# Mutations in a minibinder against a DUF5629 domain-containing protein

A phenylalanine on a β-strand is the landmark of this site on a DUF5629 domain-containing protein from Gammaproteobacteria. Methionines and a leucine extend the nonpolar surface, loops add charged side chains, and the sequence, which may be one domain of the protein, ends in a long acidic tail.

Target: MTTLATALESSDMLLIDGLHAFDFTFDANGLLIECMDGRDLKRWKFTAEQVAAAIGAGDEWRLNDDQGEHQLVCLSAVSSDDDDDDEDDYDDEAPDLEAPAER

Starting minibinder, 85 residues: SNSLAERLLGMLVREMIPEMMRIFLEVLANPKEDNREKKKKILRMIEKIENMIKDHRENKFAQAVMEFLESTRDIILEDLAKLDQ

This is the structural model for those sequences.
Amino acid sequence: MTTLATALESSDMLLIDGLHAFDFTFDANGLLIECMDGRDLKRWKFTAEQVAAAIGAGDEWRLNDDQGEHQLVCLSAVSSDDDDDDEDDYDDEAPDLEAPAER
Amino acid sequence: SNSLAERLLGMLVREMIPEMMRIFLEVLANPKEDNREKKKKILRMIEKIENMIKDHRENKFAQAVMEFLESTRDIILEDLAKLDQ
Repeated sequence: MTTLATALESSDMLLIDGLHAFDFTFDANGLLIECMDGRDLKRWKFTAEQVAAAIGAGDEWRLNDDQGEHQLVCLSAVSSDDDDDDEDDYDDEAPDLEAPAER
Repeated sequence: SNSLAERLLGMLVREMIPEMMRIFLEVLANPKEDNREKKKKILRMIEKIENMIKDHRENKFAQAVMEFLESTRDIILEDLAKLDQ
């Protein structure tokens, strides 16, 4: 069963209330999310208890801080495990990907 | 095989976007300066990231990154246009 805590561990970015957050930290002290809303740096803090109380499934979650309810979408660059190319007839290996800056 | 390209994409984006955002935060922290060179650097980094993710457009993460980059580009272009007025 997936919880928000487990979804956060595999996430590369979050959407919080539609805002793109690439800086987030989840540990025993809770969840800290920082992102830009236009030119404004925004910050949300959720306690570990608030994270544990989150309601949702898969990549979409609702949770509360002191300000109210927020929507989180957890996004990973890696496709879901059940869509991990086992259905499609991929080549016999992953596409070649070099780590060049400009390609 | 199993999404090696996607893992590499995630690693590269996670490294590059924080660096771009650090520069953007420097721009915001110094509002009395025009920050033209930093803003131009941000635009170059946006183009580089877009080129890296263009072959992954069906990926939800890549789509979200593109949306973020477009929004950021709009802000930076607005700023640069104001400097030229």

The binder meets the target mainly through helices 1 and 3. All structures and outcomes are computed rather than measured, so every statement about binding is a prediction from a modeled interface. Each design is made from, and compared with, the best so far, called the incumbent.

Design 1. L25R is predicted to leave the stability of the complex about the same. In helix 1, the binder's Leu25 rests against target Leu41, whereas the arginine only grazes target Met36 in a shifted pose. The Leu41 contact therefore seems dispensable, but the charged replacement offers no advantage, and the starting design remains the incumbent.

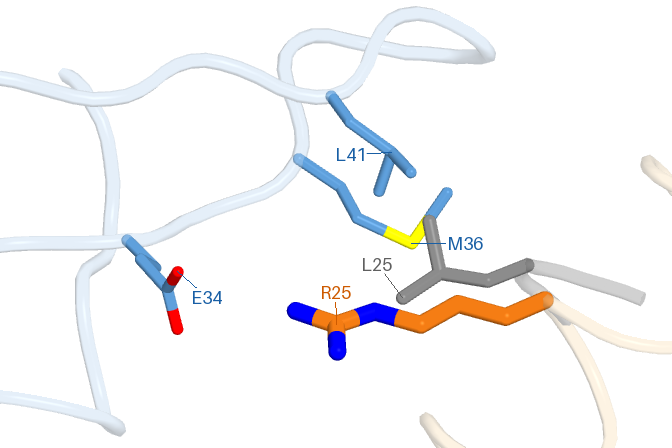
L25R beside target Glu34, Met36 and Leu41, with the old side chain in gray, the new one in orange and target residues in blue. Here and below, any dashes link polar atoms that lie close in one sampled model; a bond that most other predictions lack is treated as absent in the text.

Design 2. S3R/E6L/K48E/F68L is expected to hurt greatly, and the binder cannot be placed reliably. In the incumbent, Ser3 and Lys48 make no lasting contact, Glu6 touches target Val78 and hydrogen-bonds to the backbone of target Ser79, and Phe68 lies against target His20 and Phe22. Losing that aromatic ring from helix 3 is a plausible cause, although no mutation is isolated.

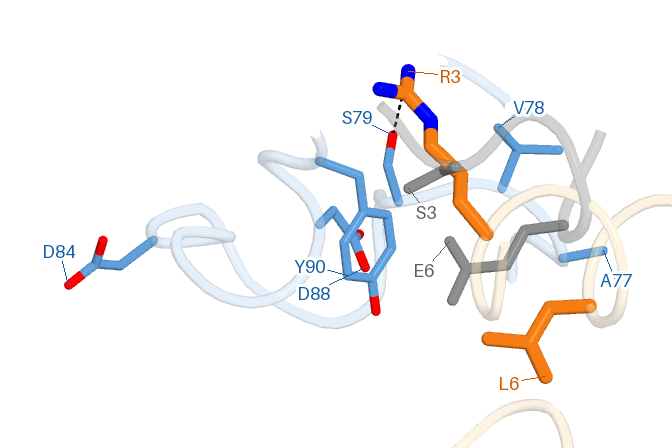
S3R and E6L with target Ala77, Val78, Ser79, Asp84, Asp88 and Tyr90.

Design 3. I17V/M21L/F61L/F68E is predicted to destabilize the complex severely, leaving no trustworthy pose. The binder's Ile17 and Met21 normally meet target Phe22 and Met36, respectively, while its Phe61 sits among target Asp12, Met13, Ser76 and Ala77. Trimming or reshaping these side chains while replacing Phe68 with a carboxylate probably erodes the nonpolar core of the interface.

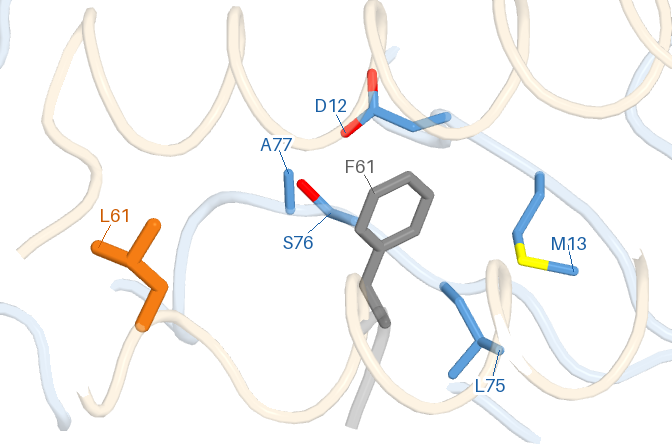
F61L, superposed on the incumbent's pose, with target Asp12, Met13, Leu75, Ser76 and Ala77.

Design 4. I75G is expected to hurt. The binder's Ile75, in helix 3, leans on the target loop at Gly38 and Arg39, and glycine has no side chain to do so. The pose moves, and the salt bridge from binder Glu78 to target Arg39 disappears, suggesting that the isoleucine helps hold these charges together. Glycine may also loosen the helix.

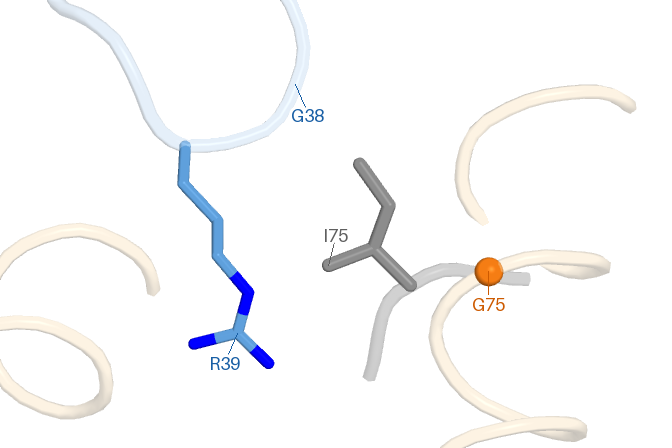
I75G next to target Gly38 and Arg39.

Design 5. For E6R/L8F/L9I/N59L, the prediction is a strongly destabilized complex. The binder's Arg6 still touches target Val78, Ile9 newly reaches target Ala77 and Val78, and Phe8 stays out of the interface. However, positions 6 and 59 lose their hydrogen bonds to the target backbone, and in the altered pose binder Phe61 leaves target Asp12, Met13 and Ser76. New contacts along helix 1 apparently cannot compensate.

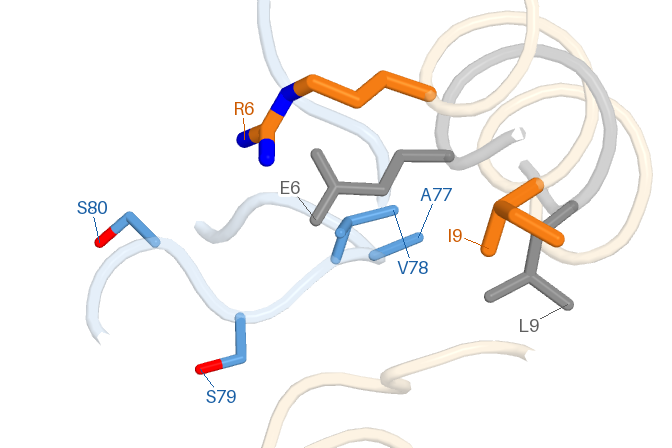
E6R and L9I with target Ala77, Val78, Ser79 and Ser80, the incumbent superposed on the new pose.

Design 6. G10L is predicted to destabilize the complex. The binder's Gly10 in helix 1 just brushes target Ala77, and leucine makes fuller contact. The binder moves, gaining a hydrogen bond from its Glu67 to target His20 but losing the one from its Glu6 to target Ser79. The helix may pass too close to the target here to accept extra bulk.

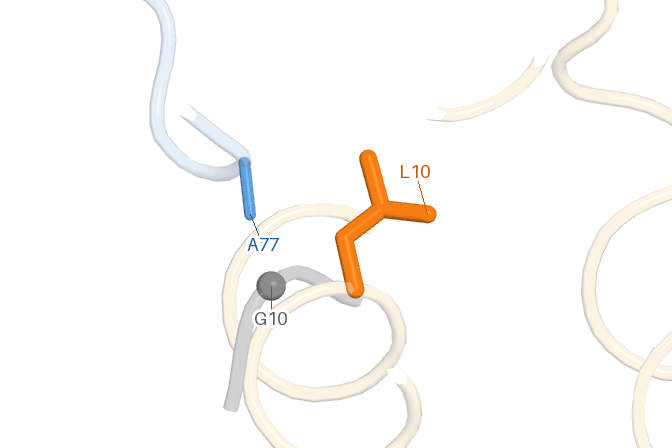
G10L facing target Ala77, with the incumbent overlaid on the new pose.

Design 7. N2S/I17N/K48M/V65I is expected to hurt badly, and no dependable pose emerges. The binder's Asn2 and Lys48 have no regular target partners, but its Ile17 and Val65 both contact target Phe22. A polar asparagine is a poor match for that ring, making I17N a reasonable suspect, though the larger side chain at position 65 could also contribute.

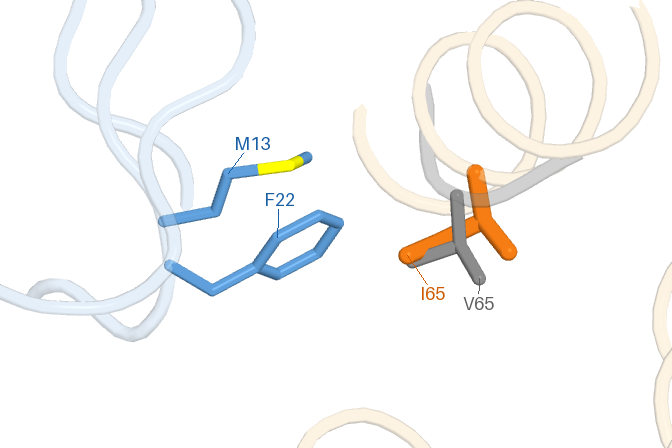
V65I near target Met13 and Phe22.

Design 8. R7S/M21I/L28F/F68A is predicted to destabilize the complex. Binder position 7 lets go of target Val78. Positions 21 and 28 both leave target Met36, the isoleucine now meeting target Phe22 and the phenylalanine retaining target Arg39. The binder's Ala68 still touches target His20 and Phe22, but with a far smaller side chain. Thinner nonpolar coverage may explain the combined result.

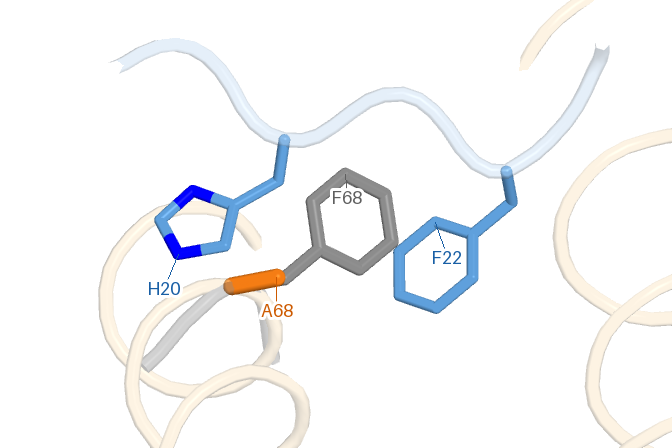
F68A opposite target His20 and Phe22.

Design 9. E6N is expected neither to help nor to hurt, and is not retained. With some movement of the binder, asparagine preserves the contact with target Val78 but lacks the glutamate's hydrogen bond to the backbone of target Ser79. Neither that bond nor the negative charge appears essential at this end of helix 1.

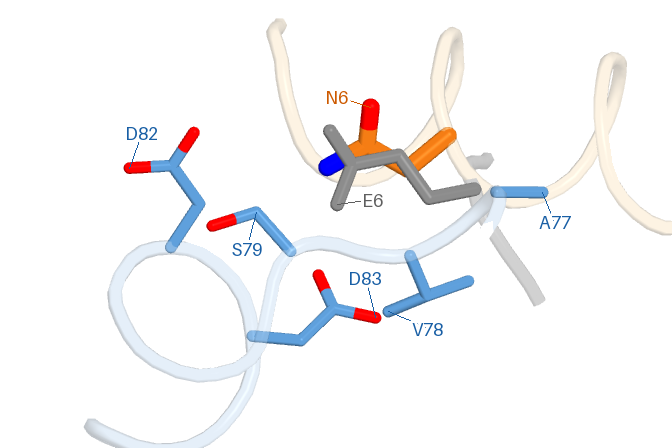
E6N with target Ala77, Val78, Ser79, Asp82 and Asp83.

Design 10. V13E alone is predicted to destabilize the complex sharply. The binder's Val13 in helix 1 only skims target Phe22, but the glutamate lies against target Asp12, bringing like charges together. In the resulting pose, binder Met21 loses target Met36 and binder Phe61 loses target Asp12. Repulsion is the likely cause, so even a position with little contact can be sensitive to charge.

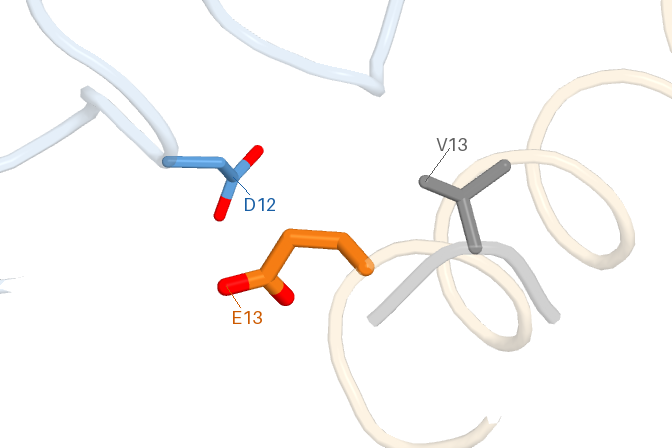
V13E and target Asp12, with the incumbent superposed on the new pose.

Design 11. L8G/M21F/F68Q/E78G is expected to hurt severely, with the binder's placement left uncertain. The mutations alter the flexible partner of target Met36, make the partner of target His20 and Phe22 polar, and remove a carboxylate that pairs with target Arg39. The glycines could also weaken helices 1 and 3. These effects cannot be separated.

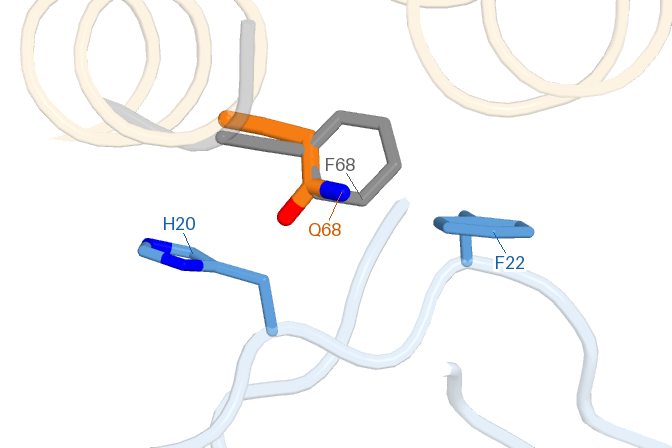
F68Q alongside target His20 and Phe22.

Design 12. With N59V, the complex is predicted to be less stable. The binder's Asn59, in the loop before helix 3, hydrogen-bonds to the backbone of target Ala77, which a valine side chain cannot do. The binder repositions and gains some helix 1 contacts, but its Phe61 leaves target Asp12 and Met13, and its Glu6 loses target Ser79. Phe61 is similarly displaced in design 5, suggesting that Asn59 helps seat the ring.

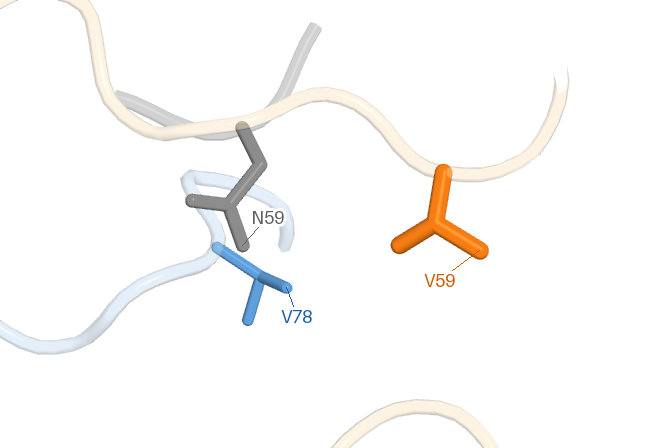
N59V and target Val78, with the incumbent overlaid on the new pose.

Design 13. E6L is predicted to stabilize the complex, and this design becomes the incumbent. Leucine keeps the contact with target Val78 and gives up the hydrogen bond to target Ser79, while an adjusted pose brings binder Leu25 onto target Met36. Since asparagine is neutral here, the gain plausibly comes from matching a nonpolar side chain to the valine. The outcome of design 2, which also contains E6L, then presumably reflects its accompanying mutations.

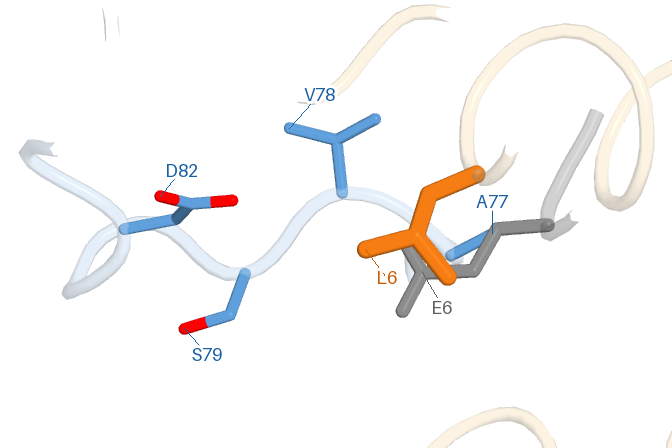
E6L with target Ala77, Val78, Ser79 and Asp82.

Design 14. L6G/R7M/M21W/V65I is expected to hurt greatly relative to the new incumbent. Binder positions 6 and 7 largely release target Val78, and position 65 loosens its contact with target Met13. The binder's Trp21 reaches target Cys35, Met36 and Leu41 but abandons target Phe22, which the incumbent's methionine touches. As the pose changes, binder Arg14 no longer rests on target Asp12, and binder Asn59 loses its hydrogen bond. Both lost packing and the bulky indole may contribute.

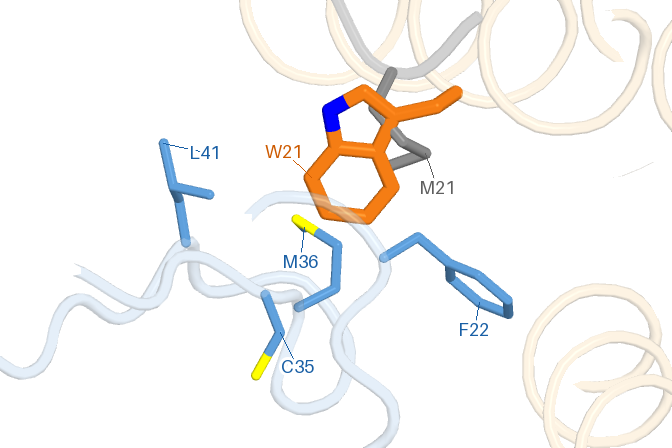
M21W among target Phe22, Cys35, Met36 and Leu41.

Design 15. S3R makes no appreciable difference to predicted stability and is set aside. Near the start of helix 1, the binder's Ser3 scarcely reaches target Val78, while arginine lies against it. Although the target's acidic tail is nearby, no salt bridge appears, and the added packing seems to be worth little on its own.

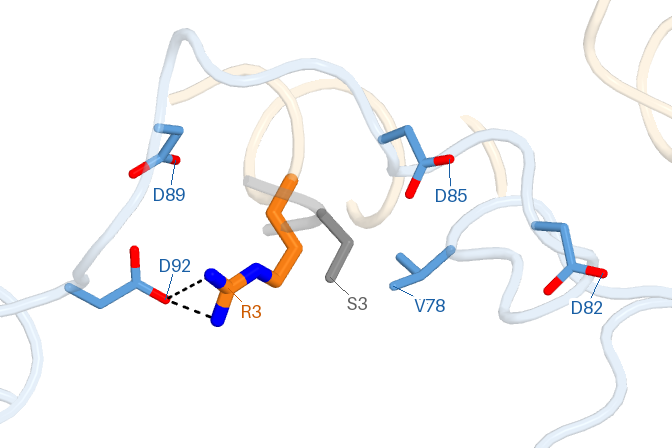
S3R with target Val78, Asp82, Asp85, Asp89 and Asp92.

Design 16. F24L/H56V/A64R/I75Y is predicted to destabilize the complex drastically, and no credible pose remains. In the incumbent, Phe24 covers target Met36, Ile75 meets target Gly38 and Arg39, and His56 has no stable partner. The backbone of binder Ala64 hydrogen-bonds to target His20, a close approach that may leave no room for arginine. Tyrosine at position 75 could also fit poorly, so the cause is unresolved.

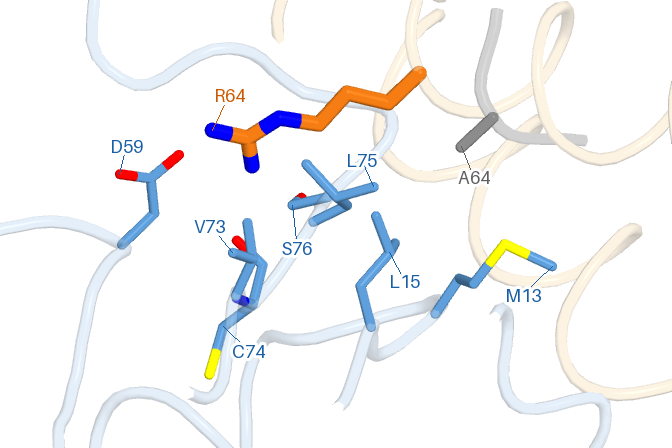
A64R, superposed on the incumbent's pose, with target Met13, Leu15, Asp59, Val73, Cys74, Leu75 and Ser76.

Design 17. H56Q is expected to hurt, so the histidine stays. Neither side chain at this binder loop position makes persistent contact with the target, and the contacts do not explain the result.

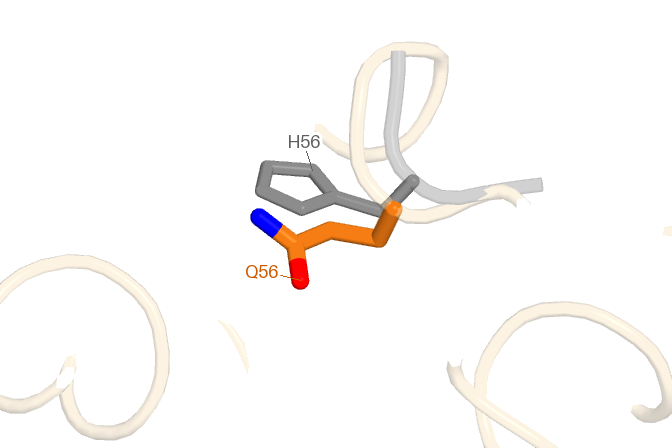
H56Q, with the incumbent overlaid on the new pose and no target residue near enough to draw.

Design 18. S3R/P18A/F24Y/E67Q is expected to help, and all four mutations are kept. The binder's Arg3 lies on target Val78 and now forms a salt bridge with target Asp83. Its Ala18 and Tyr24 preserve packing against target Asp23 and Met36, respectively, and its Gln67 retains a hydrogen bond to target His20. In the shifted pose, binder Arg14 gains a hydrogen bond to the backbone of target Phe24, although binder Lys82 approaches the like-charged target Arg39. A more positive binder may suit this acidic target, but S3R alone is neutral, and no single mutation can take the credit.

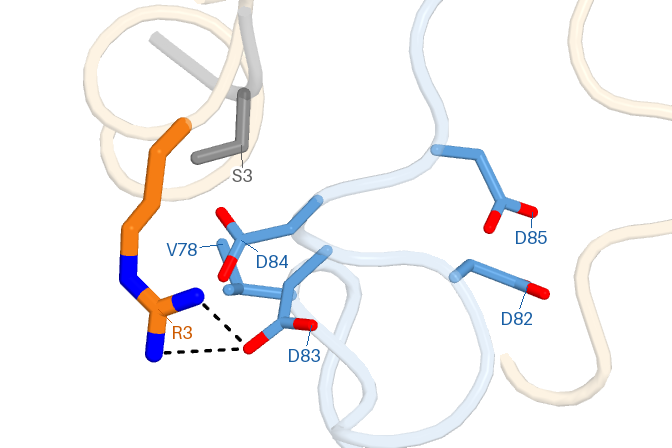
S3R with target Val78, Asp82, Asp83, Asp84 and Asp85.

Design 18 is the best overall. It carries S3R/E6L/P18A/F24Y/E67Q, has a confidently modeled interface, and is predicted to form a far more stable complex than the starting design.

Final sequence: SNRLALRLLGMLVREMIAEMMRIYLEVLANPKEDNREKKKKILRMIEKIENMIKDHRENKFAQAVMQFLESTRDIILEDLAKLDQ

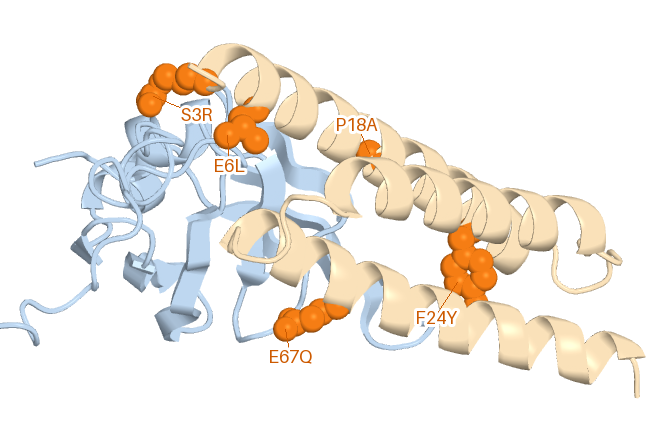
The whole final complex, with the target in pale blue, the binder in pale orange and side chains that differ from the start as orange spheres.

The predictions favor a binder that covers the target's nonpolar strand surface with closely fitted side chains. Binder Ile17, Met21 and Phe68 surround target Phe22, binder Phe61 and Val65 cover target Met13, and binder Met21, Tyr24 and Leu25 meet target Met36. Keeping the aromatic rings at 61 and 68 and the methionine at 21 looks prudent, although that evidence comes from combined mutations. Position 25 tolerates arginine.

Around this core, single mutations favor leucine at binder position 6 near target Val78, asparagine at 59 for the backbone of target Ala77, and isoleucine over glycine at 75. Beside that isoleucine, binder Glu78 and Asp79 pair with target Arg39. Acidic parts of the target are met by helix 1 arginines in the final model: binder Arg3 with target Asp83, binder Arg7 with target Asp12, and binder Arg22 with target Asp23 and Glu34. Binder Arg14 adds hydrogen bonds to the target backbone.

The predictions disfavor a negative charge at binder position 13 beside target Asp12, bulk at 10, loss of the hydrogen-bonding side chain at 59 and, for unclear reasons, glutamine at 56. Less certainly, they also argue against a large residue at 64 and against polar replacements facing target Phe22.